Mutating a minibinder against a bacterial DUF4911 domain-containing protein

The target was a DUF4911 domain-containing protein from bacteria.

Target sequence: MDSPLSKRYYRLSRASIGYLRFILESYDGLLFARTLDSVGALVEIAYPPSRAVDAEALLTALSAEIPLLEVPPPPAEDYRPL

Starting binder sequence: SFFRAIRIFYRAARGDPEMFEEALRRFVRRNRGDPPELIRMLRRAVDYIAASGEDDPARVAERILEELEREERQ

Backbone model:
């Protein structure tokens, strides 16, 4: 049985969404990002628990360079799971 | 900018040269549209890494830089 993905949620500036995607593309298959609210720049980041050390190291390195505000998961009624 | 991206790749690798190499190779592949500027930026990043005492990451980045320069000449 496949393990469920680990998920974290961030708000950032709209200007930073493109840069975030640009960085994540260099790590194909490590993290998956989708924008839940483009106006408020709410982003869901998903990764396999087996890759959590690498994925979280990248998120930490990103947080040192651009403002990422981690937020609680939004209500499930507003956003459907993949 | 490119320096910020290289710095992120370097820190995210946490001393694992294979992880740094993979991220940097993908970055280079995506940015080949302006190779002279990319070469200048990567060379400065290599110099910065070497000066900070992070020898293994600097050596990985130098190999990728050499590959890019070689391909630019063909």

All structures and binding outcomes here were predicted by computation, and none was measured in an experiment.

Round 1 changed the binder's alanine 12 to leucine and methionine 19 to tryptophan. Ala12, in helix 1, rested against target Leu58, and Met19, in helix 2, against target Tyr27 and Asp54. The pair was predicted to weaken binding greatly, so the starting design remained the incumbent. No reliable bound arrangement emerged. Both side chains grew, which suggested crowding, though either could have been responsible.

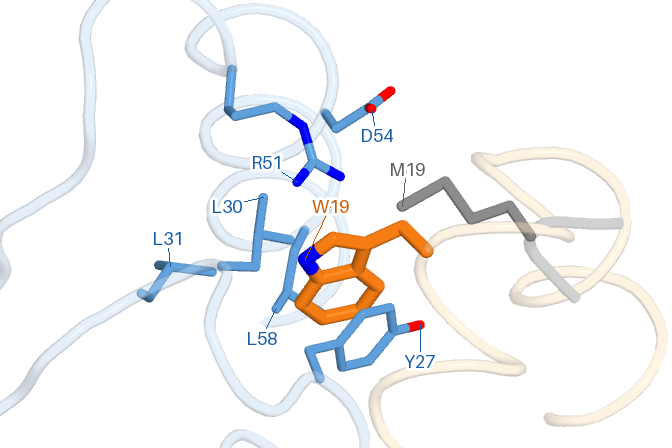
Methionine 19 to tryptophan, overlaid on the earlier pose near target Tyr27, Asp54 and Leu58, with the old side chain gray, the new one orange and target residues blue. In every panel, a dashed line is a polar contact in that particular model; the description keeps to bonds found in a majority of the models.

Round 2 took arginine 11 to leucine in helix 1 and alanine 23 to isoleucine in helix 2. Arg11 had only grazed target Ala61 and Glu65, while Ala23 lay against target Tyr27. This was a much poorer predicted binder and could not be placed with confidence. It may have suffered from losing a positive charge near the glutamate, or from pushing a branched side chain against the tyrosine.

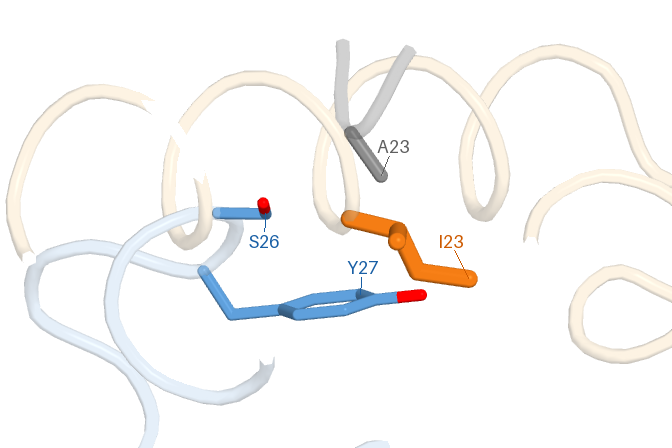
Alanine 23 to isoleucine, overlaid on the earlier pose beside target Ser26 and Tyr27.

In round 3, helix 1 received alanine 5 to serine and isoleucine 8 to valine. Ala5 had a backbone hydrogen bond with target Tyr19, and Ile8 nestled among target Tyr19, Ile23, Ala61, Leu62 and Glu65. The variant was expected to be a weaker binder, and its position on the target was uncertain. Valine is one carbon smaller and may have underfilled that mostly hydrophobic pocket, while serine added a polar group nearby.

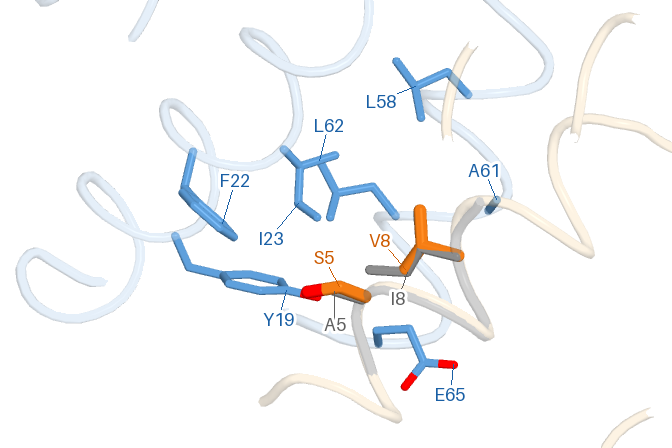
Isoleucine 8 to valine and alanine 5 to serine, with target Tyr19, Ile23, Ala61 and Leu62.

Round 4 mutated arginine 4 to isoleucine and isoleucine 8 to arginine. Arg4, a helical turn from the pocket-filling Ile8, leaned on target Tyr19 and formed a salt bridge with target Glu65. The mutations were predicted to weaken binding sharply, and no dependable complex was found. Burying a charge among nonpolar residues is usually costly, and removing the salt bridge probably added to the penalty.

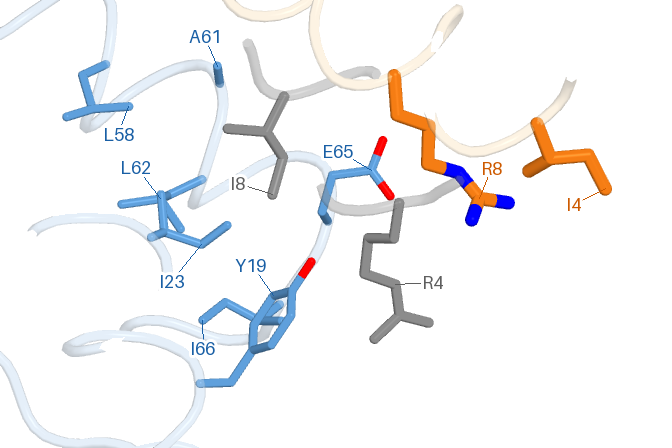
Isoleucine 8 to arginine and arginine 4 to isoleucine, overlaid on the earlier pose near target Tyr19, Ile23, Leu62 and Glu65.

Round 5 combined arginine 7 to leucine with phenylalanine 9 to proline, both in helix 1. Arg7 was salt-bridged to target Glu65, and Phe9 touched target Ile23, Ser26 and Tyr27. The result was a far poorer predicted binder with no settled placement. Proline in mid-helix may have distorted the backbone, and an aromatic ring and a charge were lost as well.

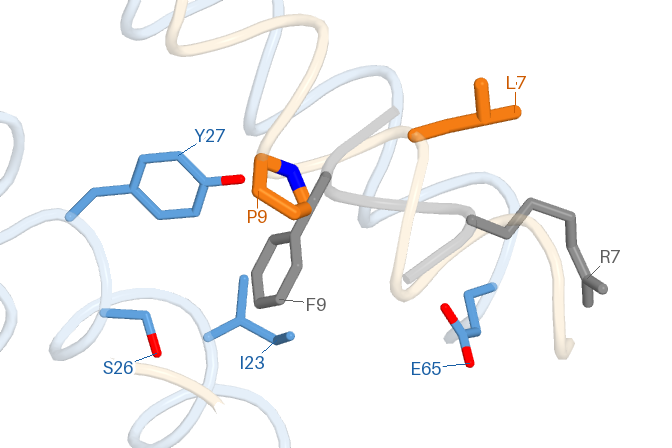
Phenylalanine 9 to proline and arginine 7 to leucine, with target Ile23, Ser26, Tyr27 and Glu65.

Round 6 tried arginine 7 to lysine and alanine 12 to arginine, whose old partners on the target were Glu65 and Leu58, respectively. These mutations were predicted to weaken binding greatly, leaving the new contacts unclear. Since lysine kept the charge, the likelier culprit was a long, charged arginine facing leucine, although the two were not tested apart.

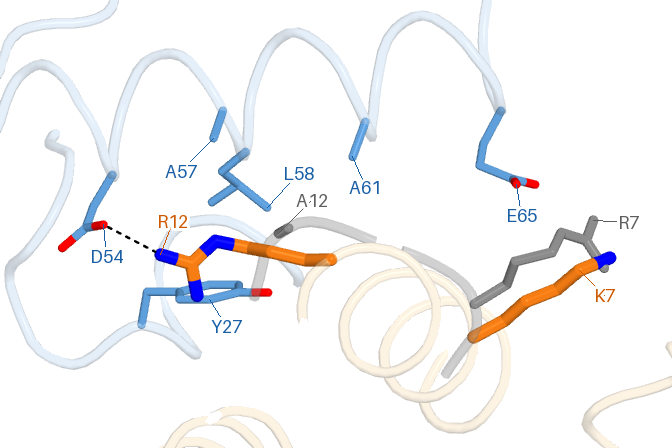
Alanine 12 to arginine and arginine 7 to lysine, with target Asp54, Leu58 and Glu65.

Round 7 changed isoleucine 64 to valine and glutamate 66 to alanine in the binder's helix 4, where neither residue had a lasting contact with the target. The variant was expected to be a much stronger binder and became the incumbent, so both mutations were carried forward. The new residues also stayed off the target, but binder Phe2 now lay against target Phe22. The contacts did not readily explain so large a gain. Altered internal packing, or alanine's preference for helices, might have steadied the binding face.

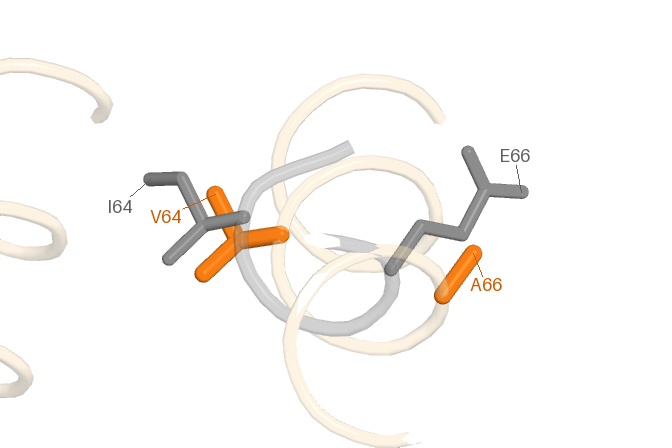
Isoleucine 64 to valine and glutamate 66 to alanine, with no target residue near enough to draw.

Round 8 paired phenylalanine 9 to methionine with aspartate 34 to histidine. Phe9 still sat against target Ile23, Ser26 and Tyr27, whereas Asp34, in a loop, had no regular partner on the target. Against the new incumbent, this was a much poorer predicted binder, with an unresolved binding mode. Flexible methionine may have been a poor substitute for a flat ring, but the loop mutation could also have mattered.

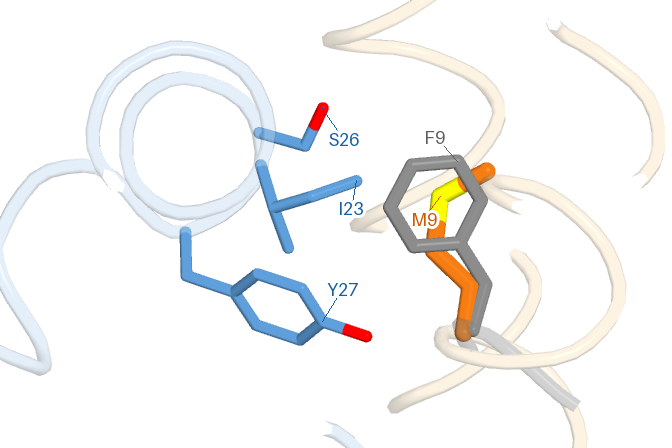
Phenylalanine 9 to methionine, with target Ile23, Ser26 and Tyr27.

In round 9, the mutations were alanine 12 to tryptophan and asparagine 31 to phenylalanine. Ala12 faced target Leu58, and Asn31, in helix 2, touched target Phe22. The combination was predicted to weaken binding substantially, and no trustworthy pose remained. Tryptophan plausibly overfilled a space suited to a methyl group, while the effect of binder Phe31 could not be separated out.

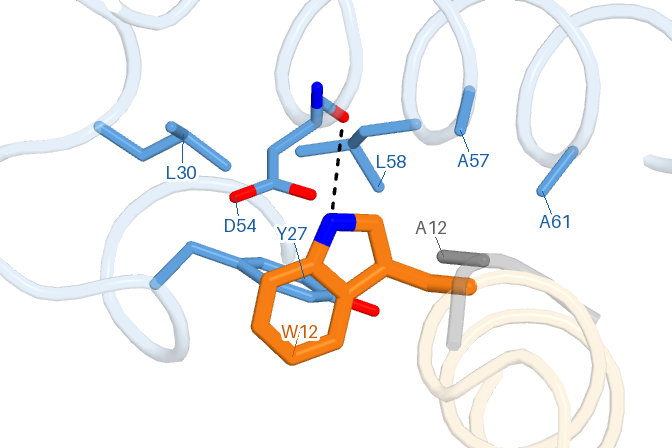
Alanine 12 to tryptophan, with target Tyr27, Asp54, Ala57 and Leu58.

Round 10 took alanine 12 to isoleucine, again opposite target Leu58, and arginine 30 to lysine in helix 2, where Arg30 formed a salt bridge with target Glu25. The design was expected to be a far weaker binder and could not be reliably positioned. Lysine preserved the charge, so suspicion again fell on bulk at position 12, though the shorter reach of lysine might have contributed.

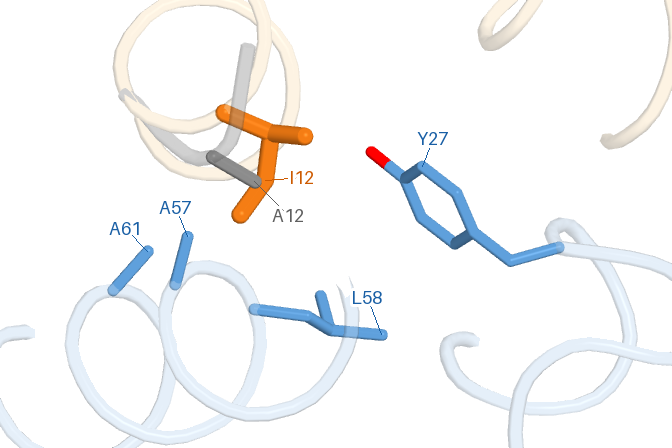
Alanine 12 to isoleucine, with target Tyr27, Ala57, Leu58 and Ala61.

Round 11 changed arginine 30 to tyrosine and asparagine 31 to methionine, replacing the residues that met target Glu25 and Phe22, respectively. Together they were predicted to weaken binding greatly. The complex was too uncertain to read contacts from, but tyrosine cannot form the salt bridge to the glutamate, which offered one plausible reason.

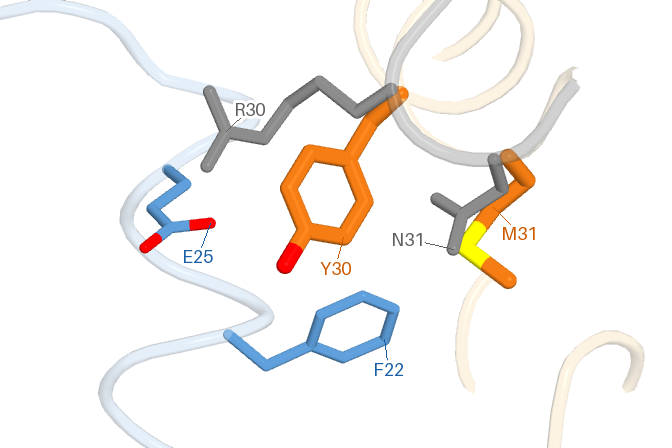
Arginine 30 to tyrosine and asparagine 31 to methionine, with target Phe22 and Glu25.

Round 12 introduced alanine 5 to leucine and arginine 11 to glutamine. Ala5 had its backbone hydrogen bond with target Tyr19, and in this incumbent Arg11 formed a salt bridge with target Glu65. A much poorer predicted binder resulted, without a convincing placement. Leucine may have prevented the close approach that the hydrogen bond needed, and neutral glutamine gave up the charge pairing.

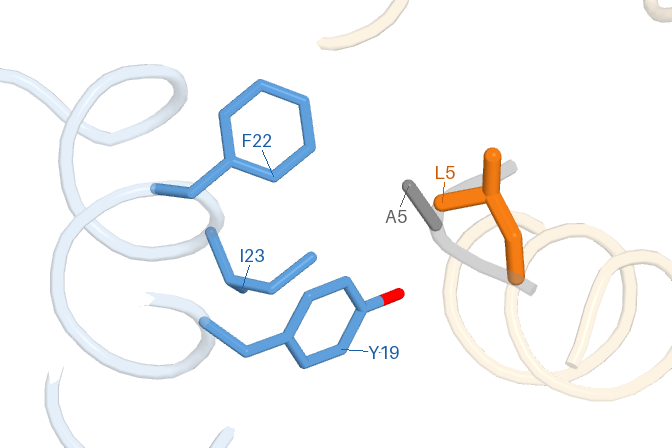
Alanine 5 to leucine, overlaid on the earlier pose near target Tyr19, Phe22 and Ile23.

Round 13 mutated arginine 7 to histidine and arginine 11 to asparagine. Both arginines had been salt-bridged to target Glu65. The variant was expected to be a much weaker binder. His7 made a hydrogen bond to that glutamate, Asn11 merely brushed target Ala61, and binder Ile8 lost its contact with the same alanine. A hydrogen bond apparently could not replace the salt bridges, which may also have helped seat helix 1.

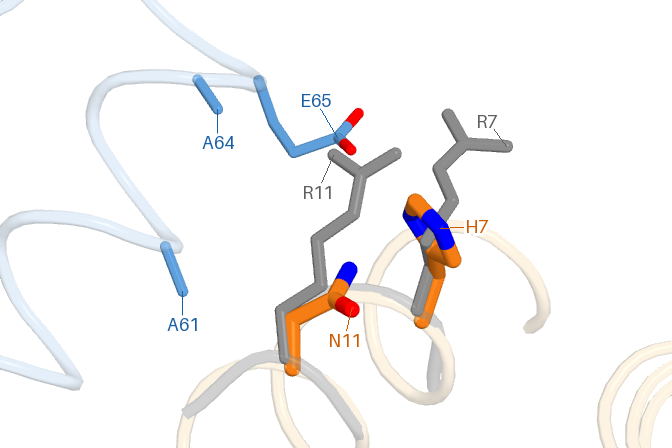
Arginine 7 to histidine and arginine 11 to asparagine, with target Ala61, Ala64 and Glu65.

Round 14 altered the same partners of target Glu65, taking arginine 7 to tyrosine and arginine 11 to tyrosine. This was predicted to weaken binding severely, and the bound geometry was unclear. Large aromatic residues had fared poorly just as smaller polar ones had, pointing to the missing positive charge.

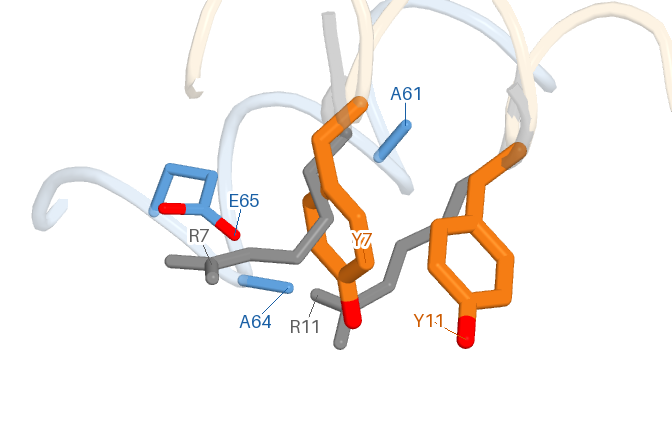
Arginine 7 to tyrosine and arginine 11 to tyrosine, with target Ala61, Ala64 and Glu65.

Round 15 changed aspartate 16 to serine and alanine 23 to proline. Asp16 sat in a loop without a persistent target contact, and Ala23 touched target Tyr27. This was a better predicted binder and took over as the incumbent with both mutations. Ser16 remained free of the target, while Pro23 lay against both target Ser26 and Tyr27. Its compact ring may have added contact where branched isoleucine perhaps fitted badly, although removing the loop's negative charge could also have helped.

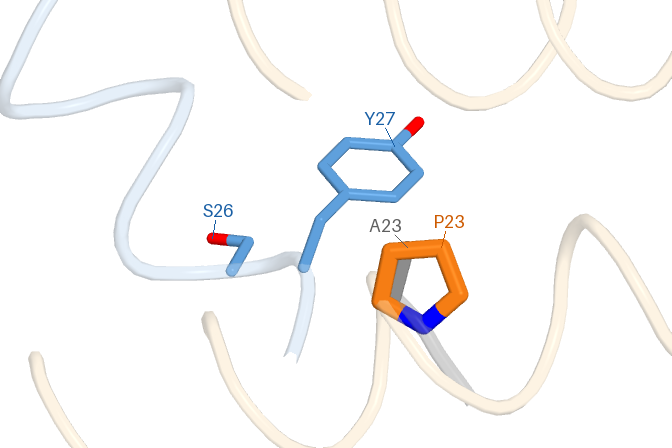
Alanine 23 to proline, with target Ser26 and Tyr27.

Round 16 combined phenylalanine 9 to methionine with phenylalanine 27 to leucine. Phe9 spanned target Ile23, Ser26 and Tyr27, and binder Phe27, in helix 2, met target Phe22. The pair was predicted to weaken binding. Met9 reached only target Tyr27, while Leu27 still touched target Phe22. Thinner packing at position 9 was a likely cause, consistent with round 8, though the leucine may have shared the blame.

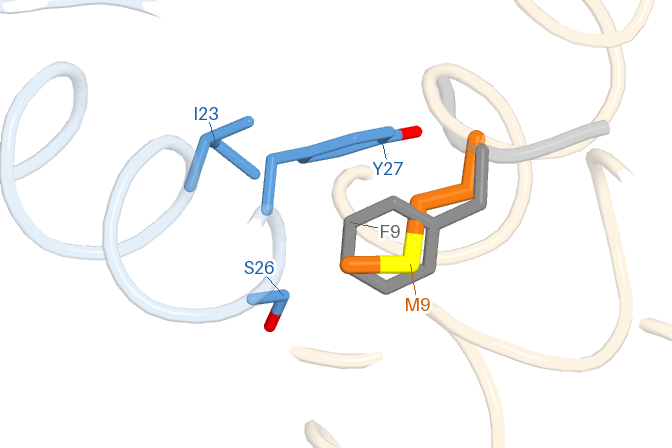
Phenylalanine 9 to methionine, beside target Ile23, Ser26 and Tyr27.

In round 17, phenylalanine 27 to leucine came with arginine 43 to glutamate. Phe27 rested on target Phe22, and Arg43, in helix 3, had no stable contact with the target. The variant was expected to be a far weaker binder, and no credible pose was obtained. Losing the contact between aromatic rings may have hurt, and the charge reversal might have disturbed the binder's own fold.

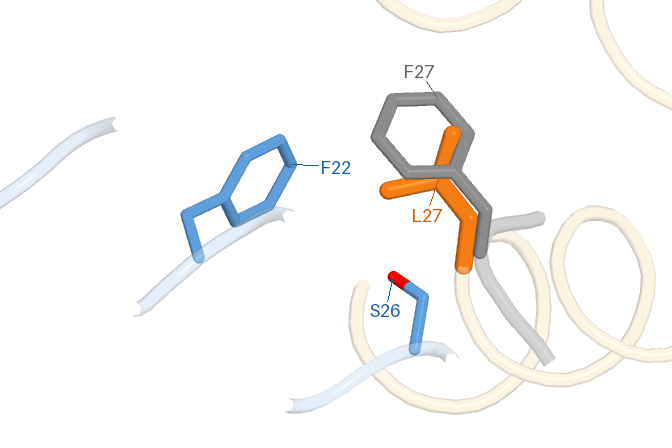
Phenylalanine 27 to leucine, with target Phe22 and Ser26.

Round 18 paired phenylalanine 27 to leucine, opposite target Phe22, with proline 36 to aspartate in helix 3, where Pro36 made no sustained target contact. It gave a much poorer predicted binder. Leu27 kept the contact with target Phe22, Asp36 stayed off the target, and binder Met19 gained packing and a backbone hydrogen bond with target Tyr27. These contacts did not explain the drop. Every variant with Leu27 had lost ground, hinting at a preference for an aromatic ring, but that mutation was never tested alone.

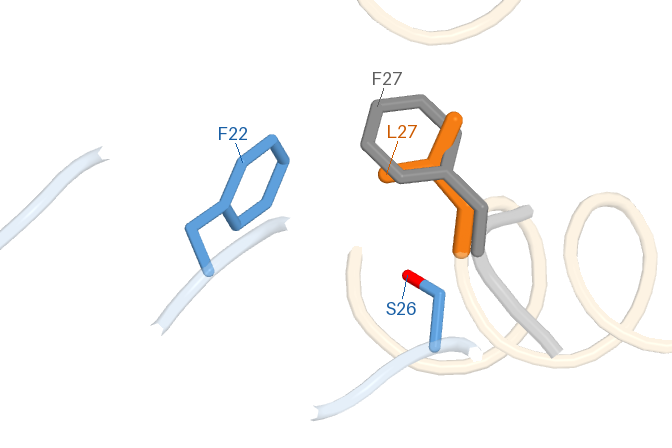
Phenylalanine 27 to leucine, beside target Phe22 and Ser26.

The best design overall was the incumbent from round 15, a far better predicted binder than the start, with a confidently modelled interface. It carried aspartate 16 to serine, alanine 23 to proline, isoleucine 64 to valine and glutamate 66 to alanine.

Final binder sequence: SFFRAIRIFYRAARGSPEMFEEPLRRFVRRNRGDPPELIRMLRRAVDYIAASGEDDPARVAERVLAELEREERQ

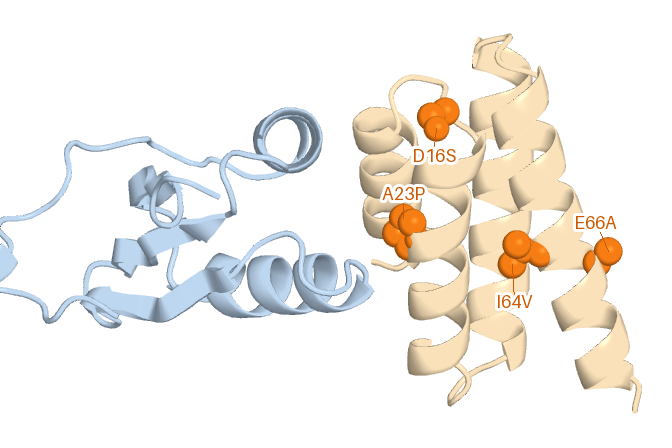
The whole final complex, with the target pale blue, the binder pale orange and side chains that differ from the start as orange spheres.

The predictions favored a binder that met this target with helices 1 and 2. On helix 1, that meant hydrophobic Ile8 in the pocket around target Tyr19, Ile23 and Leu62, aromatic Phe9 against target Ile23, Ser26 and Tyr27, and small Ala5 and Ala12 opposite target Tyr19 and Leu58. Positively charged Arg4, Arg7 and Arg11 surrounded target Glu65. On helix 2, the favored design placed Met19 against target Asp54, compact Pro23 against target Ser26 and Tyr27, aromatic Phe27 on target Phe22, and Arg26 and Arg30 along the target's acidic stretch from Glu25 to Asp28.

The predictions disfavored variants with bulk at binder positions 5 or 12, a smaller or charged residue at 8, no aromatic ring at 9 or 27, or neutral replacements for the salt-bridging arginines. Proline depended on context, appearing in a favored design at 23 and a disfavored one at 9. Because mutations always came in pairs, these preferences remained inferences. Positions away from the interface also deserved attention, since the largest predicted gain came from helix 4.